The target is a TfoX N-terminal domain-containing protein from Actinomycetes.

Target sequence: MAYDEQLAARVRELVPPGTAETRMFGGLAFMVNTHMALSLSGDGLLVRVDDPEAAAARGAEEMRMGERVMTGFMRVPAAALATDDALAGWVGPAVAEAQATPPKVRKTPKTPRRPKGSDKNG

Starting nanobody, numbered sequentially along the chain: QVQLVESGGGLVQAGGSLRLSCAASGRTSNIYAMGWFRQAQGKEREFVATIDFSGGRTYYTNSVKGRFTISRDDATNTVYLQMNSLKPEDTAIYYCAAIDLDRMGDGTDEDSYDYWGQGTQVTVSS

Here is the predicted structure of the unmutated complex.
């Protein structure tokens, strides 16, 4: 799936300089401190949140994968992103939460052998 | 942690079929995609197929298109690889792998995958 290129440009103006971007199944993810802070897919955002109830009160929606509800991230529809202030209100806290999460220690083997597991997520 | 356990490998004659399964357990709520990679003896591990869990999109390496089908069962946190019309060059260890939402990446790039199974051997005799 494609992502909204105009929304991506608006997000780029809000994230810290040097924020890495990575593509995902036709979407775009913004990586902060080795963690996804937010991603674009379709016309909305998937954003890192630490308080899903507060985010829902502001118009965010649960992100579902079949019957599973994702934790730590919520979807913000395009209607809630119309102004730059609204967008900044979602992007800023998502970036801050990713910055506050301890970075993953990377050993990036090309062919990982039976890894013990990933670092803590959360 | 997420743990992946493959099953369904074995020996099969050329032209035959196998179905691989991969059961995911642990903290699976944020698995965004699962896929299969394979490594033949003396070769680098290569991408085979992947499926995303949000839109159900699938992607296959060209050499398996039309012969292999990846699918998922959300109720059991299991993905399958149905392998039809098998050829001797499909002989390899097949690895299941999963992408965590926190990393997010290209499902055809093995560096995007956070969790890996131990692999299951598929041998296709001529």
């Amino acid at each position: 799936m494609a992502y909204d290129e105009q929304l991506a440009a608006r997000v780029r103006e809000l994230v810290p300089p040097g924020t890495a971007e990575t593509r995902m199944f036709g979407g775009l993810a913004f990586m902060v401190n080795t963690h996804m802070a937010l991603s674009l897919s379709g016309d909305g955002l998937l954003v890192r949140v630490d308080d899903p109830e507060a985010a829902a009160a502001r118009g965010a929606e649960e992100m579902r994968m079949g019957e599973r509800v994702m934790t730590g991230f919520m979807r913000v529809p395009a209607a809630a992103l119309a102004t730059d202030d609204a967008l900044a209100g979602w992007v800023g806290p998502a970036v801050a939460e990713a910055q506050a999460t301890p970075p993953k220690v990377r050993k990036t083997p090309k062919t990982p052998r039976r890894p013990k597991g990933s670092d803590k997520n959360g | 942690q997420v743990q992946l356990v493959e099953s369904g490998g074995g020996l099969v004659q050329a032209g035959g079929s196998l179905r691989l399964s991969c059961a995911a357990s642990g903290r699976t709520s944020n698995i965004y995609a699962m896929g299969w990679f394979r490594q033949a003896q003396g070769k680098e591990r290569e991408f085979v197929a992947t499926i995303d869990f949000s839109g159900g999109r699938t992607y296959y390496t060209n050499s398996v298109k039309g012969r292999f089908t990846i699918s998922r069962d959300d109720a059991t946190n299991t993905v399958y690889l149905q392998m039809n019309s098998l050829k001797p060059e499909d002989t390899a260890i097949y690895y299941c792998a999963a992408i965590d939402l926190d990393r997010m990446g290209d499902g055809t790039d093995e560096d995007s995958y956070d969790y890996w199974g131990q692999g299951t051997q598929v041998t296709v005799s001529s």

All structures and binding outcomes here are predictions from modeled interfaces, not measurements.

## Candidate 1

D100S+E110D, both in CDR3, is predicted to weaken binding. Binder D100 has no stable target contact, and E110 only grazes target P112. The candidate yields no reliable pose, and these sparse contacts do not explain the loss.

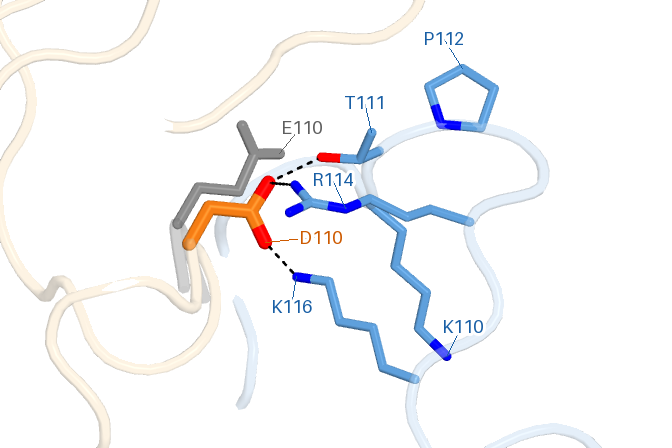
Binder E110D near target K110, P112 and R114, with the old side chain gray, the new one orange and target residues blue. Only one of the repeated predictions is pictured each time, with dashes for its possible hydrogen bonds; the discussion ignores those that don't recur across predictions.

## Candidate 2

M104L+G105Y in CDR3 is predicted to weaken binding greatly. In the baseline, M104 rests against target M24 and M36, while G105 skims target T22 through F25. No dependable pose emerges; a branched leucine or bulky tyrosine may crowd this part of the loop.

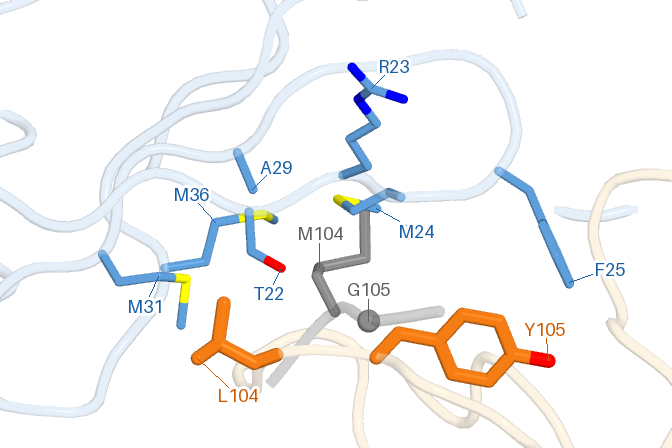
Binder M104L+G105Y with target R23, M24, F25 and M36.

## Candidate 3

R57I+M104P+G107E is predicted to strengthen binding and becomes the baseline. In CDR2, I57 keeps arginine's packing against target M1 and F25 but loses its hydrogen bond to the F25 backbone. In CDR3, E107 now bonds to that backbone and packs against F25, which glycine only brushed. P104 adds target M31 to its contacts with M24 and M36, and may stiffen the loop. The pose also shifts, bringing binder E110 against target R113, so no single replacement can be credited.

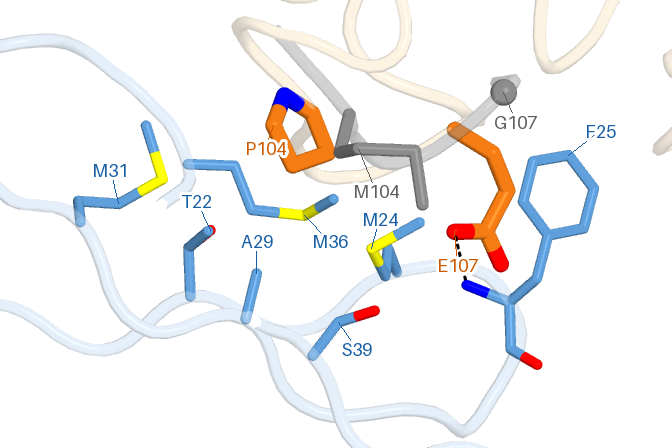
Binder M104P+G107E with target M24, F25, M31 and M36.

## Candidate 4

With D102F+E107R in CDR3, predicted binding weakens sharply. Baseline D102 forms salt bridges with target R48 and K104, a hydrogen bond with H35 and a backbone pairing with M36. Phenylalanine cannot form those salt bridges, and R107 reverses the charge beside target F25. Either could explain why the complex cannot be modeled with confidence.

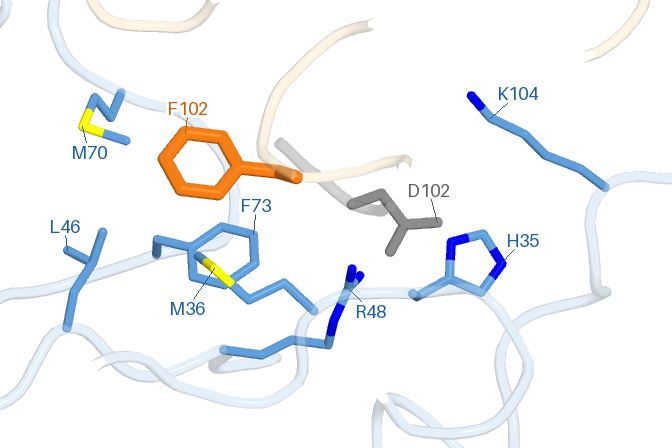
Binder D102F with target H35, M36, R48 and K104.

## Candidate 5

D52S+D106E strengthens predicted binding and is carried forward. In CDR2, S52 packs against target F25 as aspartate did, but without a charge beside the ring. In CDR3, D106 has only slight contact with target R23 in the baseline, whereas E106 packs against it and pairs with its backbone. Either change may help, although the contact between binder E110 and target R113 disappears.

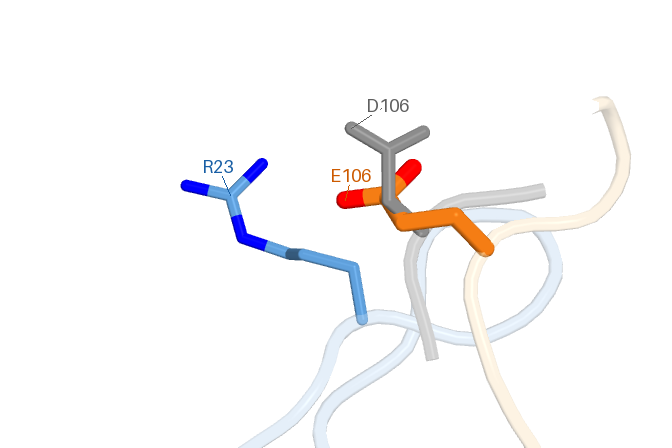
Binder D106E with target R23.

## Candidate 6

Binding is predicted to weaken with E106Y+D114K, both in CDR3. Y106 preserves the packing and backbone pairing with target R23. Binder D114 has no persistent contact, but K114 brings a positive charge close to target K104. Repulsion is a plausible cause, though removing an acid near R23 may also matter.

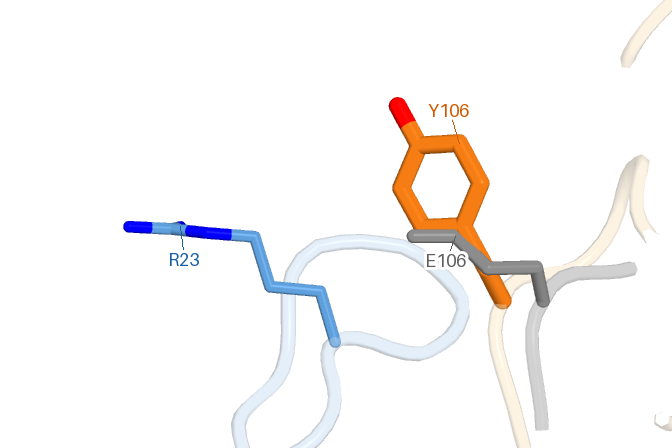
Binder E106Y with target R23.

## Candidate 7

F53W+D102S is predicted to weaken binding substantially. In CDR2, W53 retains phenylalanine's contact with target M65 and reaches R68. S102 keeps only the backbone pairing with target M36, giving up H35 and the salt bridges to R48 and K104. That loss probably outweighs the added packing, which includes binder R103 against target K104.

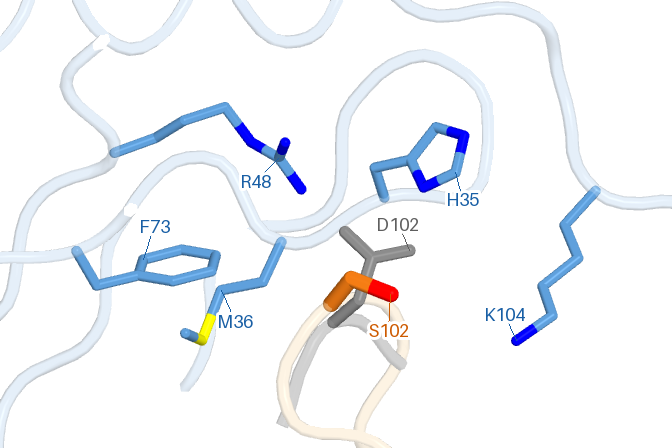
Binder D102S with target H35, M36, R48 and K104.

## Candidate 8

A33F+I57L, in CDR1 and CDR2, brings a large predicted weakening of binding. Both positions still touch target F25, but binder T50 no longer does, and binder S29 loses its backbone hydrogen bond to target R68. Framework W116 gains a contact with target T108. A ring in place of alanine may overfill the space around F25, although I57L could contribute.

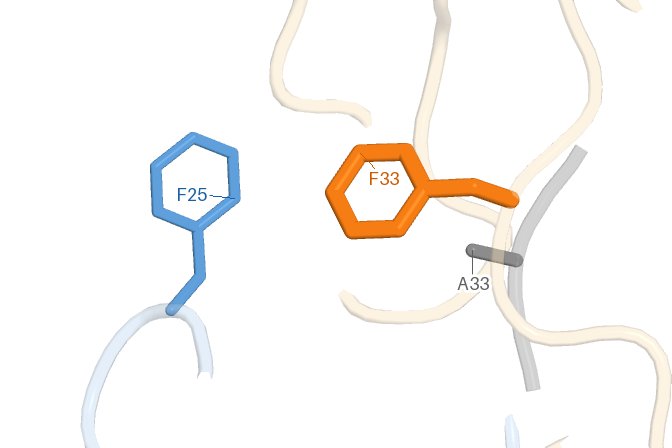
Binder A33F with target F25.

## Candidate 9

F53Y+D102S+E107Y is predicted to make binding much weaker. In the baseline, F53 lies against target M65, D102 bridges target R48 and K104, and E107 bonds to the target F25 backbone. No trustworthy pose is obtained. Removing both CDR3 acids is a likely cause, but the individual effects are unresolved.

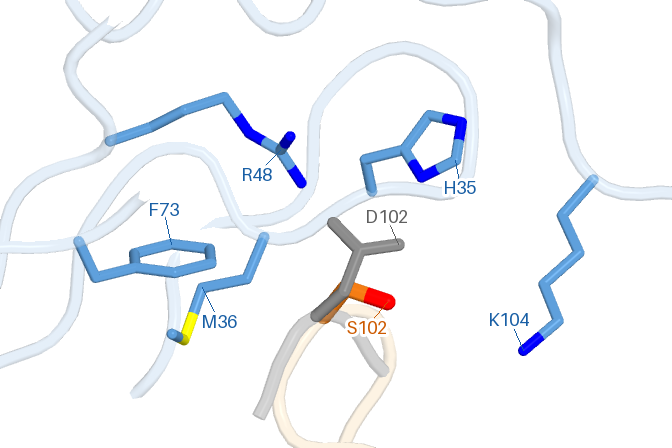
Binder D102S with target H35, M36, R48 and K104.

## Candidate 10

Y32E+T50Y markedly weakens predicted binding. In CDR1, Y32 covers target M24, F25 and M65, whereas E32 retains only M65. In CDR2, Y50 merely grazes F25, where threonine packed. Binder Y59 also loses F25, and binder E106 loses its backbone pairing with target R23. This greasy patch probably suits neither a charge at binder position 32 nor extra bulk at 50.

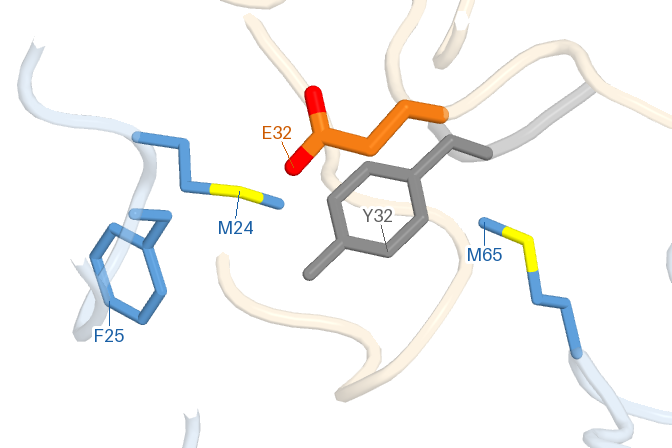
Binder Y32E with target M24, F25 and M65.

## Candidate 11

D102S+R103E in CDR3 is predicted to weaken binding. S102 again keeps only the backbone pairing with target M36. Binder R103 sits near the like charge of target R106, while E103 packs against target K104, and binder L101 gains target M24. The decline is smaller than with the earlier D102S candidates, so the new acid may partly compensate, though the accompanying replacements differ.

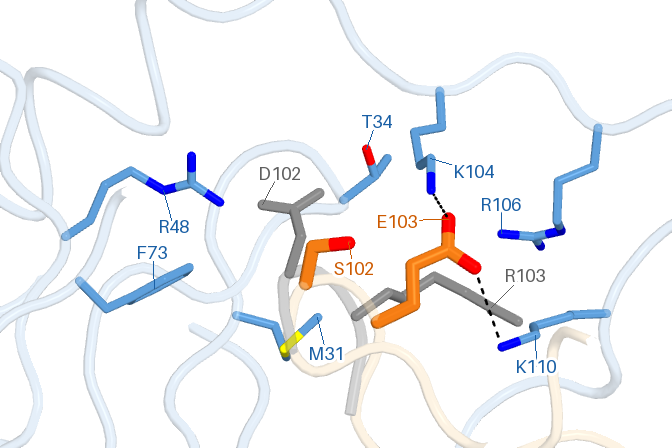
Binder D102S+R103E with target R48, K104 and R106.

## Candidate 12

S54L+I99M is predicted to strengthen binding, making it the new baseline. In CDR2, L54 packs against target M63 and M65, which serine scarcely reaches. In CDR3, M99 turns isoleucine's glancing contact with target F25 into packing. Both plausibly bury more nonpolar surface, though their contributions are not separated.

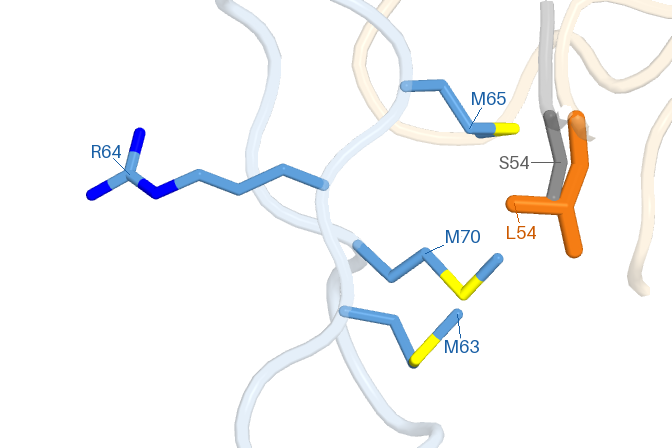
Binder S54L with target M63, M65 and M70.

## Candidate 13

For N30A+D102H, binding is predicted to weaken severely. In CDR1, N30 packs against target T71 and bonds to its backbone, whereas A30 makes no lasting contact. H102 keeps the backbone pairing with target M36 and touches F73, but loses H35 and the salt bridges. Binder I31 also loses its bond to target R68, and L101 its contact with target L46. Both replacements probably remove useful polar anchors.

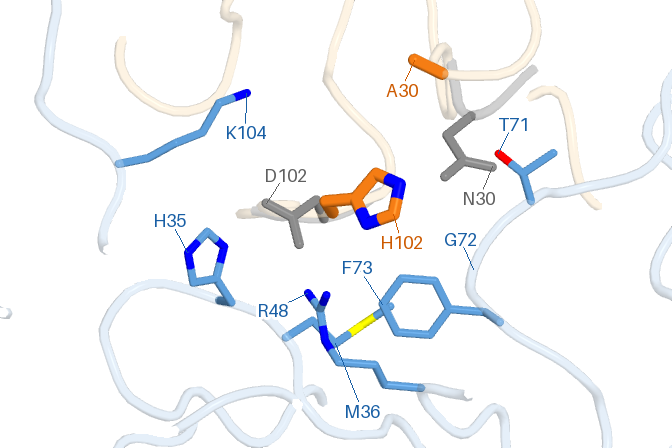
Binder N30A+D102H with target H35, R48, T71, F73 and K104.

## Candidate 14

I51Y+F53D in CDR2 weakens predicted binding. Y51 loses isoleucine's faint contact with target F25. D53 still touches target M65 and adds a salt bridge to R68. However, framework N77 loses its hydrogen bond to R68, framework R72 comes near that like charge, and binder E107 loses its bond to the F25 backbone. These disruptions appear to outweigh the new ion pair.

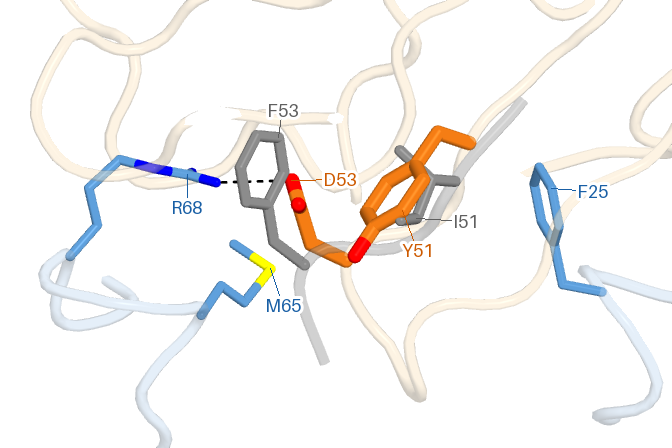
Binder I51Y+F53D with target F25, M65 and R68.

## Candidate 15

L101F+D111E in CDR3 is also predicted to weaken binding. F101 keeps leucine's contacts with target M36, L46, M70 and F73 and adds M24. E111 preserves the backbone hydrogen bond to target R106. The contacts do not explain the decline, although the ring may fit the pocket less well.

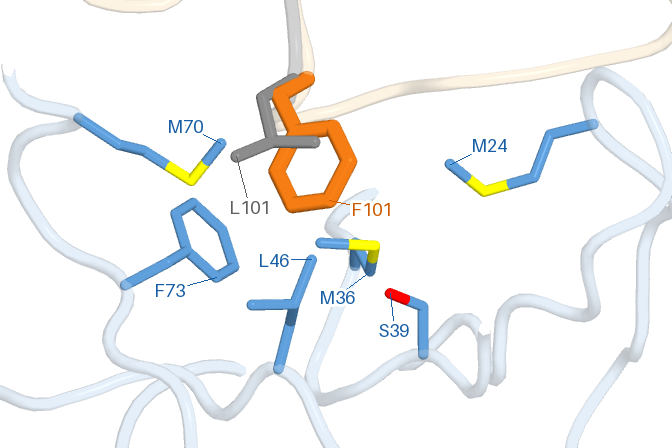
Binder L101F with target M24, M36, L46, M70 and F73.

## Candidate 16

P104L+G105S+Y113R in CDR3 is predicted to weaken binding by a wide margin. Baseline P104 nestles against target M24, M31 and M36, while G105 skims target T22 through M24 and Y113 brushes target F25. No reliable pose results. As in candidate 2, leucine at 104 accompanies the loss of G105, which suggests a disturbed loop shape without showing which replacement is responsible.

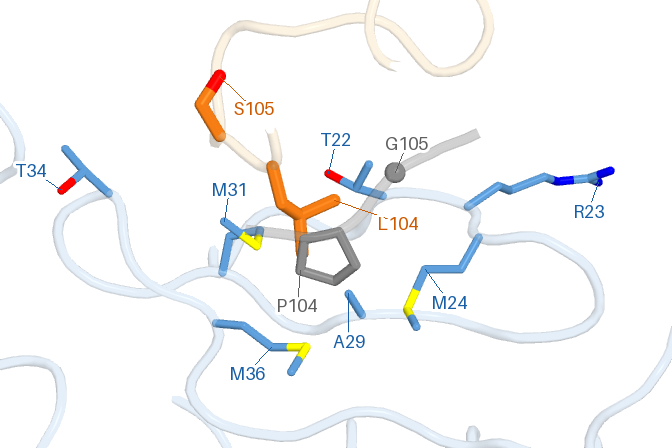
Binder P104L+G105S with target R23, M24, M31 and M36.

## Overall best design

Candidate 12 is the best design, carrying D52S+S54L+R57I+I99M+M104P+D106E+G107E. Its interface is modeled with confidence, and its predicted binding is far stronger than that of the start.

Final sequence: QVQLVESGGGLVQAGGSLRLSCAASGRTSNIYAMGWFRQAQGKEREFVATISFLGGITYYTNSVKGRFTISRDDATNTVYLQMNSLKPEDTAIYYCAAMDLDRPGEETDEDSYDYWGQGTQVTVSS

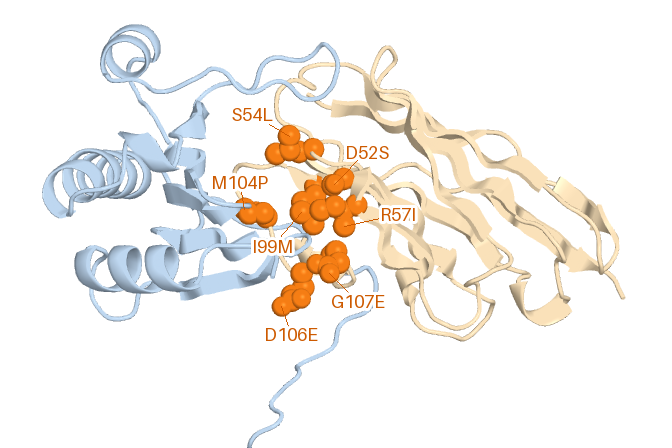
The final complex, with the target pale blue, the binder pale orange and side chains that differ from the start as orange spheres.

## What the predictions favor

The predictions favor close, largely nonpolar packing around target F25, supplied by binder Y32, A33, T50, S52, I57, Y59 and M99. Hydrophobic side chains also suit the target's methionine-rich surface: binder F53 and L54 lie against M65, P104 against M24, M31 and M36, and L101 in the pocket of M36, L46, M70 and F73.

Among polar contacts, they favor aspartate at binder position 102, facing target H35, R48 and K104. Every candidate that replaces it fares worse, though always alongside other changes. Binder E106 and E107 bond to the backbone of target R23 and F25, and CDR1 holds target R68 and T71.

The predictions disfavor combinations that put large rings at binder positions 33, 50, 51 or 101, replace G105 while placing leucine at 104, put an acid at 32, or add positive charge to CDR3. An added contact is no guarantee of improvement, especially when an existing anchor is lost.